The target was a histidine triad domain protein from the Terrabacteria group.

Target sequence: MDDCIFCKLAQGAIPTDMVYQNEQAAAFKDAHPLAPVHVLVVPKTHHENILDGVDGQLLAGMLDCVEHVVDTCGVRESGFRIVANTGDDAGQTVHHLHWHILGGHRLSDTLA

Starting binder: RYKRAFIIVDGVIYTIVDVERKKNYMKVSFRNSDGNYVDAIRKKDGEIFIYEWRPGEIVRLYSEEKYRELYDRVREVFREQ

Structure prediction before any mutation:
Amino acid sequence: MDDCIFCKLAQGAIPTDMVYQNEQAAAFKDAHPLAPVHVLVVPKTHHENILDGVDGQLLAGMLDCVEHVVDTCGVRESGFRIVANTGDDAGQTVHHLHWHILGGHRLSDTLA
Amino acid sequence: RYKRAFIIVDGVIYTIVDVERKKNYMKVSFRNSDGNYVDAIRKKDGEIFIYEWRPGEIVRLYSEEKYRELYDRVREVFREQ
Repeated sequence: MDDCIFCKLAQGAIPTDMVYQNEQAAAFKDAHPLAPVHVLVVPKTHHENILDGVDGQLLAGMLDCVEHVVDTCGVRESGFRIVANTGDDAGQTVHHLHWHILGGHRLSDTLA
Repeated sequence: RYKRAFIIVDGVIYTIVDVERKKNYMKVSFRNSDGNYVDAIRKKDGEIFIYEWRPGEIVRLYSEEKYRELYDRVREVFREQ
């Protein structure tokens, strides 16, 4: 999508603090983080959410990003949370699939 | 380090809170009283992107066609930094 900011970020059209990328997805730091580690994993192709045409190859690419992020950011052993917000009740405002990786300190036990 | 500056977007005042100076781009972050951010990135070639970011979620990209005065103001802010 030409108007989608996540497409532009994942494809490199808008510069960002890139942690890792592969053929399927890009991982870059959130500009205004909610935790010491806050990284977004974003498909380079446009998918509205995790149920929108997401296949095994894309999921493997996104998981590859997660593994590199947790190693680079040092949260593999201490722990991290992955969040995918879908729809209004989950607070999704940009309709392009993205996973939040959160860590680097004790995260809140409140899930909802 | 940054010089004080502000922008106005749809009647809302955002004040500068940060400048990132990277090899390939420069970014200025503005924040309003509600805690929302407007970020402006200028690439080496002069291309600028301006977008709204709420904590933990990007909200929208501002097109230059619709927001020409904002882009002109942001260019001034970049020159001042």

All structures and outcomes here were computed, and none was measured in an experiment.

The first trial changed the binder's Y to I at position 51, and predicted affinity turned out higher. Tyrosine had rested against the target's I5, while isoleucine reached both I5 and I14, suggesting that a smaller side chain fitted these nonpolar residues better. Despite some lost hydrogen bonds elsewhere, this variant became the template, the design on which further mutations were made.

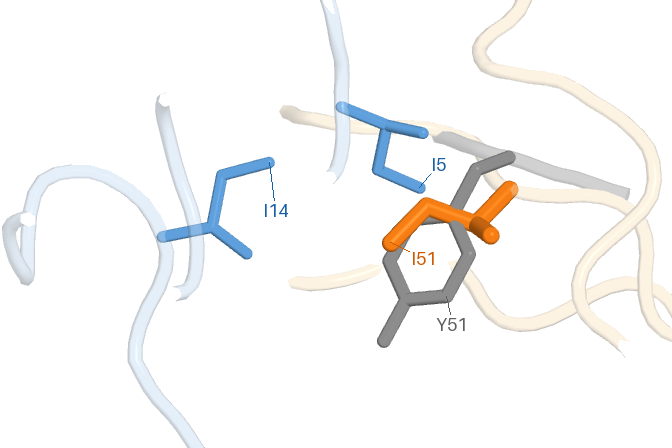
Y to I at position 51 beside the target's I5 and I14, with the old side chain gray, the new one orange and target residues blue. The close-ups each come from a single predicted structure, whose polar contacts are dashed; a bond that most other predictions lack is treated as absent in the text.

Changing G to D at position 56 produced weaker predicted binding. This loop glycine had formed a backbone-to-backbone hydrogen bond with the target's H32, whereas aspartate made no lasting contact. Glycine can adopt backbone angles that other residues resist, which the loop may have needed. The template kept G56.

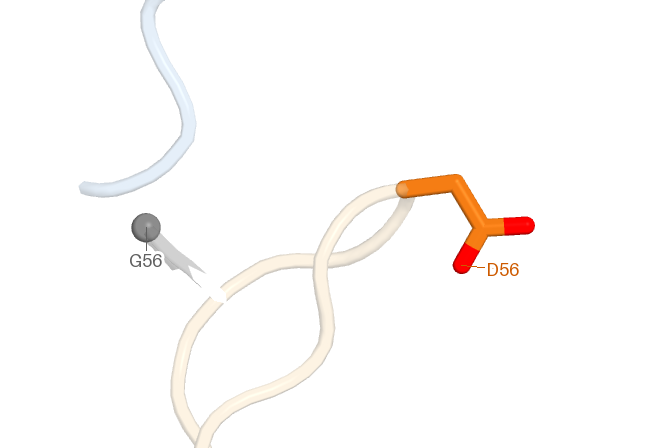
G to D at position 56, with the old binder laid onto the new pose.

Once I to T at position 16 and E to Q at position 57 were made together, the binder was predicted to grip more tightly than the template. Position 16 had no stable contact before or after. At 57, hydrogen bonds to the target's T93 and H100 gave way to packing against T93 and a hydrogen bond to the backbone of its G91. Either mutation could have been responsible, and both were carried forward.

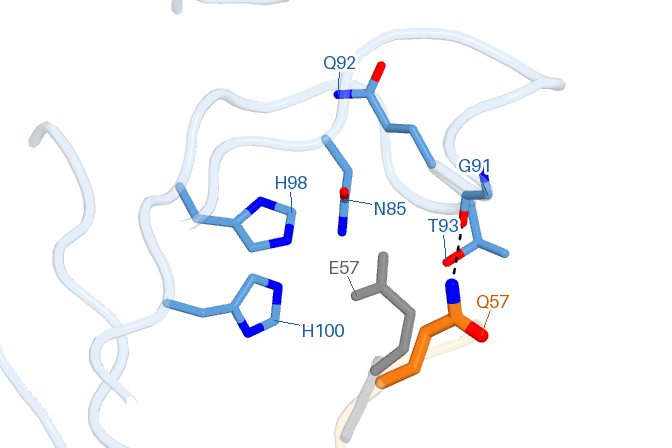
E to Q at position 57, with target residues including G91, T93 and H100.

Computed affinity following F to E at position 6 came out higher. Neither residue on the binder's first strand steadily touched the target, so the contacts did not explain the gain. E6 joined the template.

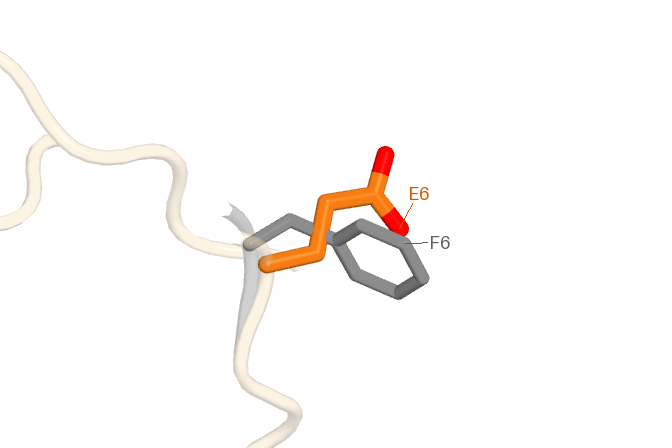
F to E at position 6, with no target residue close enough to draw.

The next trial made G to D at position 56 on this updated template, and it produced far weaker modelled binding. Aspartate leaned on the target's L34, but the backbone hydrogen bond to H32 was lost, as were the contacts of the binder's K43 and F49 with the target's A13. The mutation was dropped.

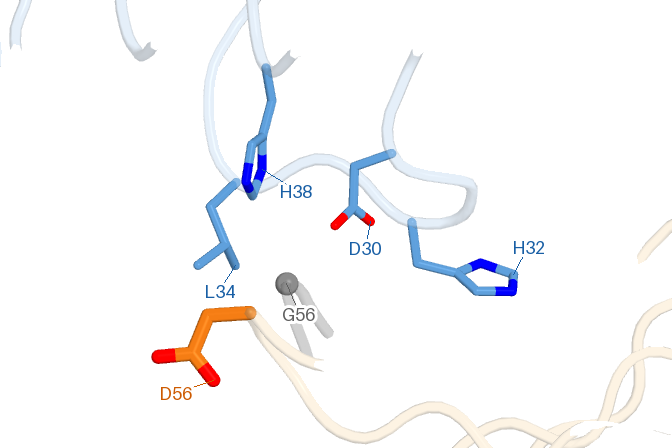
G to D at position 56 near the target's D30, H32, L34 and H38.

With G to N at position 56, the predicted grip was far looser than the template's. Asparagine likewise traded the bond to the target's H32 for contact with L34. Since it is neutral, the likely trouble was having a side chain here at all, more than its charge. Glycine stayed.

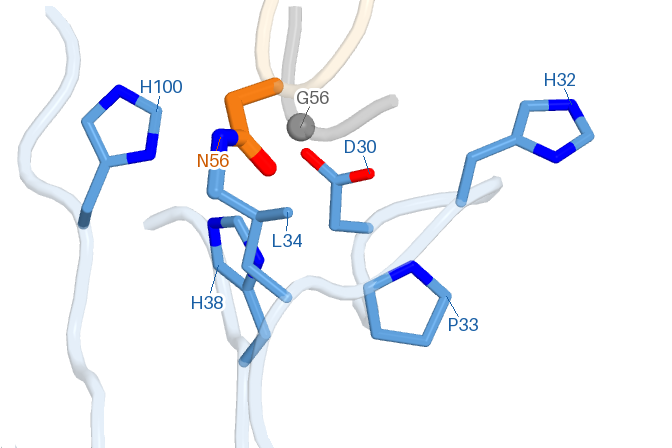
G to N at position 56, with target residues including H32 and L34.

Predicted affinity following I to E at position 51 was about unchanged. Glutamate still lay against the target's I5, perhaps through the nonpolar stretch of its side chain. This suggested that shedding tyrosine's bulk had mattered more than being hydrophobic. The template retained I51.

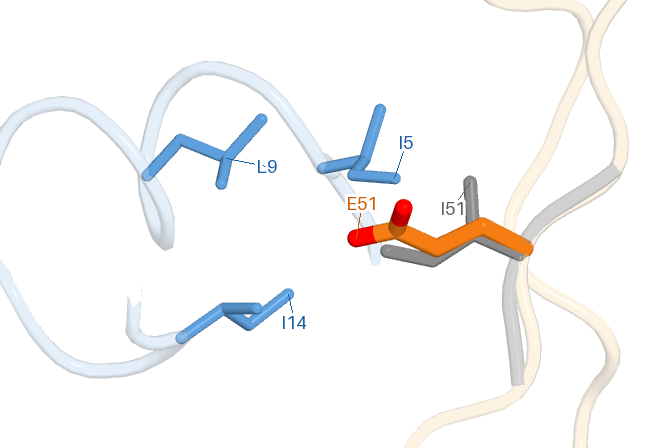
I to E at position 51 beside the target's I5, L9 and I14.

Mutating I to F at position 41 produced weaker computed binding. Isoleucine, on the binder's fourth strand, had sat against the target's P15, and phenylalanine touched I14 as well. The ring may have crowded the site, though the contacts alone gave no clear reason. It was not kept.

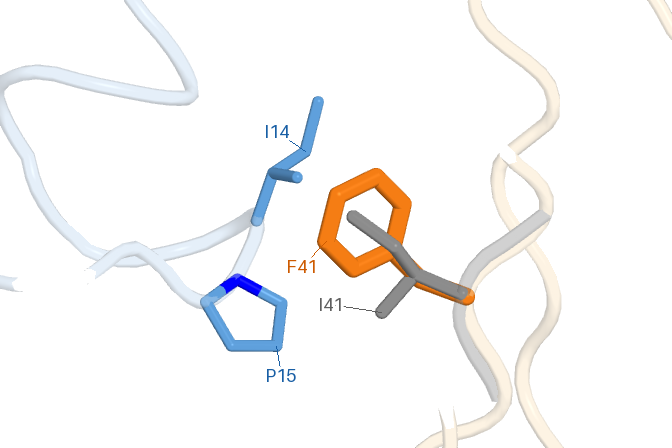
I to F at position 41 beside the target's I14 and P15.

Once Y to L at position 37 was made, the binder was expected to hold the target far more loosely. Tyrosine, also on the fourth strand, had packed against the target's H32, while leucine only grazed A31 and H32. The binder's D39 and W53 lost their hold on H32 too, so the tyrosine probably helped organize a cluster around that histidine. The template was unchanged.

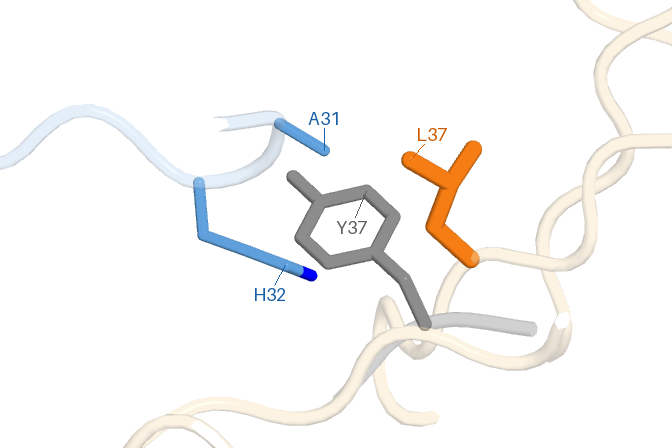
Y to L at position 37 beside the target's A31 and H32.

Modelled affinity after Y to E at position 37 turned out far lower. Glutamate kept contact with the target's H32 and added a hydrogen bond to it, though the binder's D39 stopped packing there. The new bond apparently could not replace a broad aromatic face, and tyrosine stayed.

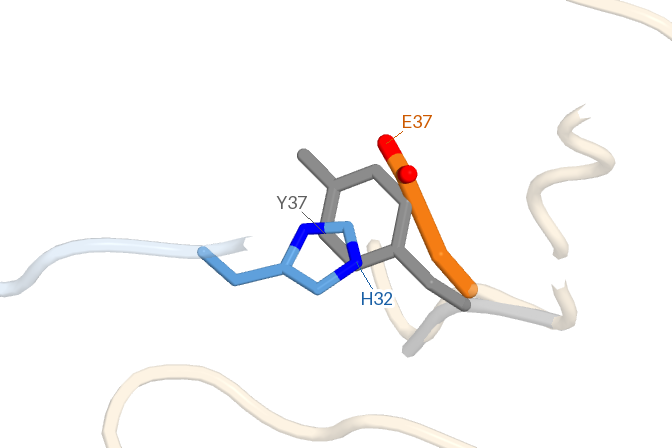
Y to E at position 37 beside the target's H32.

Changing Y to R at position 37 gave weaker predicted binding. Arginine lay against the target's A31 instead of H32, the binder shifted, and its D39 lost the hydrogen bond to H32. A new salt bridge from the binder's K22 to the target's D17 may have softened the loss. The mutation was set aside.

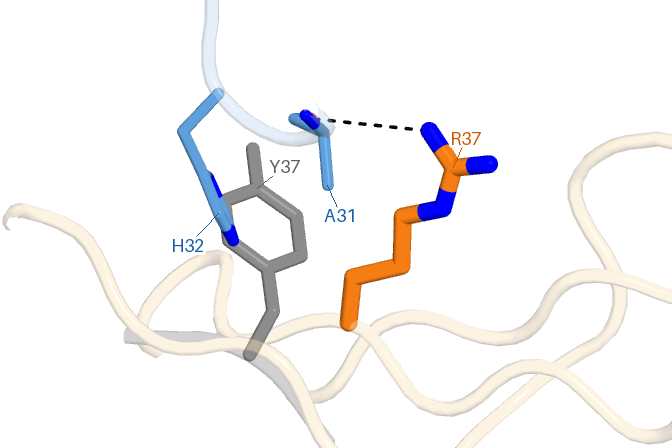
Y to R at position 37 beside the target's A31 and H32.

With Y to L at position 37 and F to Y at position 49, the computed grip was far looser than the template's. Leucine again only brushed the target's A31 and H32, and the pose moved. At 49, phenylalanine had touched the target's A13 and I14, while tyrosine kept just I14. The leucine alone had already caused a large drop, so the effect of Y49 was uncertain. Neither was kept.

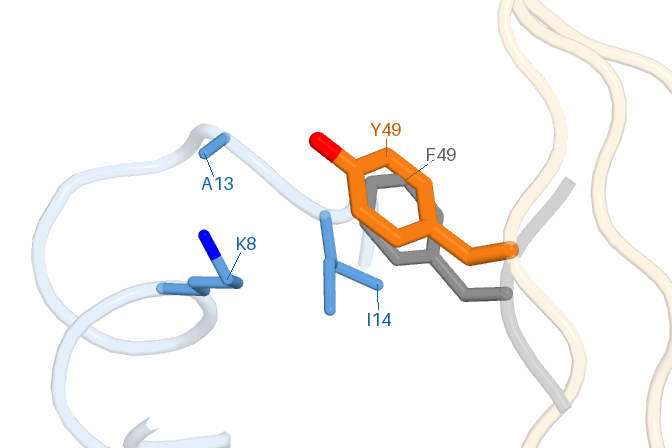
F to Y at position 49 near the target's K8, A13 and I14.

Predicted affinity following Y to H at position 37 was far lower. The new ring still rested on the target's H32, so the contacts did not account for the drop. Perhaps a smaller, more polar ring made a poorer partner. The template held on to Y37.

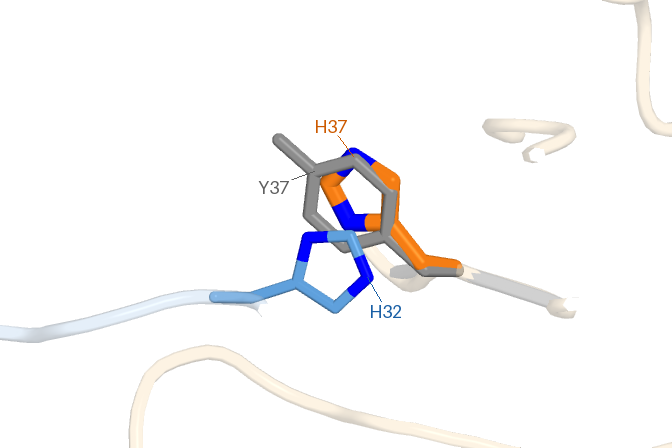
Y to H at position 37 beside the target's H32.

Pairing D to N at position 18 with W to F at position 53 left modelled binding essentially unaltered. Position 18 made no persistent contact in either form. At 53, phenylalanine gave up tryptophan's hydrogen bond and packing with the target's D30 but still met A31 and H32, hinting that the D30 contact was dispensable. Neither mutation entered the template.

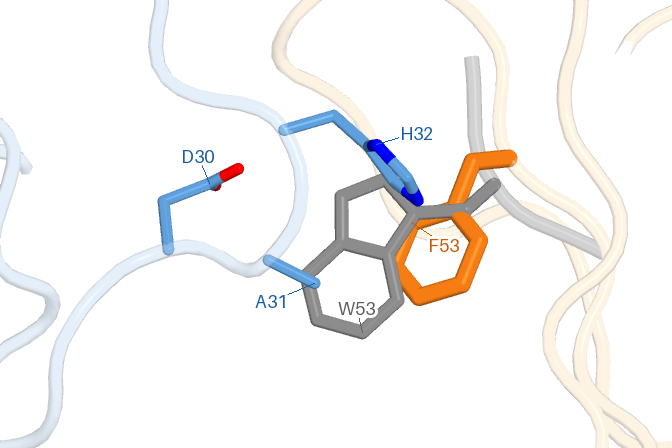
W to F at position 53 beside the target's D30, A31 and H32.

Once I to F at position 58 was made, the binder was predicted to grip more tightly. Isoleucine, on the sixth strand, had touched the target's I5 and F6 and formed a backbone hydrogen bond to T93. Phenylalanine instead settled against the target's I5 and V94, plausibly filling that nonpolar patch better. Elsewhere, contacts with the target's A13 disappeared and the binder's K22 gained a salt bridge to the target's D17. This became the template.

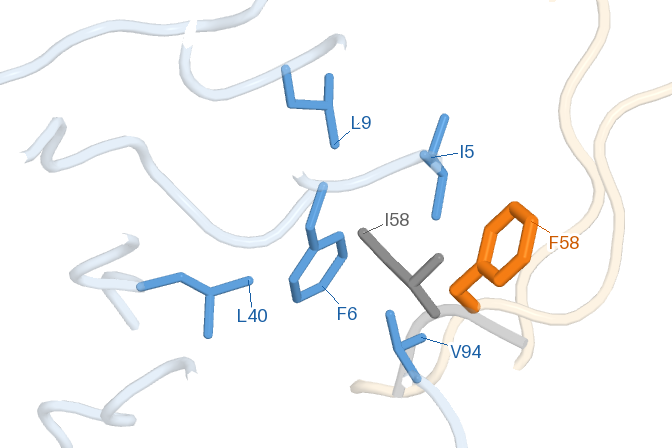
I to F at position 58, with target residues including I5, F6 and V94.

Computed affinity following Y to S at position 37 and I to W at position 51 turned out far lower. Serine lost tyrosine's contact with the target's H32, while tryptophan pressed on the target's I5, which isoleucine by now only skimmed. Earlier trials made serine the likelier cause, but bulk at 51 may have contributed. Both were discarded.

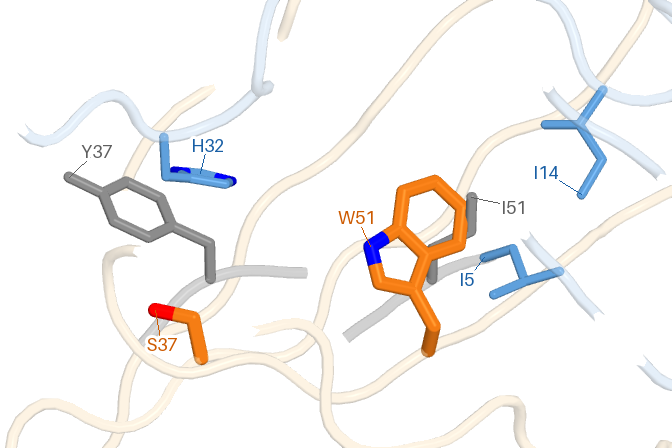
Y to S at position 37 and I to W at position 51, with the target's I5, I14 and H32.

The best design overall carried F to E at position 6, I to T at 16, Y to I at 51, E to Q at 57 and I to F at 58. It was predicted to bind far better than the start, with a confidently modelled interface.

Final binder: RYKRAEIIVDGVIYTTVDVERKKNYMKVSFRNSDGNYVDAIRKKDGEIFIIEWRPGQFVRLYSEEKYRELYDRVREVFREQ

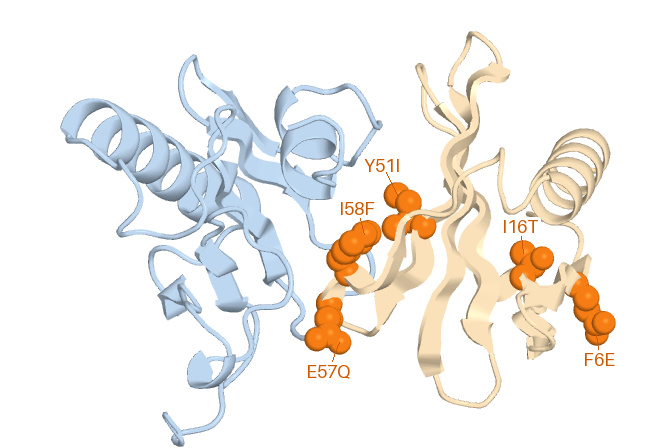
The final complex, with the target pale blue, the binder pale orange and side chains that differ from the start as orange spheres.

Above all, the predictions favored a binder that surrounds the target's H32, with tyrosine at 37, glycine at 56 for the backbone hydrogen bond, a hydrogen-bonding D39 and an aromatic ring at 53, where either W or F served. They also favored phenylalanine over isoleucine at 58, against the target's I5 and V94, isoleucine over phenylalanine at 41, against its P15, and something smaller than tyrosine at 51. The binder's Y25, K43, F49 and L61 completed the packing around the target's I14 and P15. Glutamine at 57, beside the target's T93, was favored only as part of a pair with threonine at 16, and glutamate at 6 helped without any steady contact. The changes to avoid were replacing the binder's Y37, adding a side chain at 56 and putting a bulky ring at 41.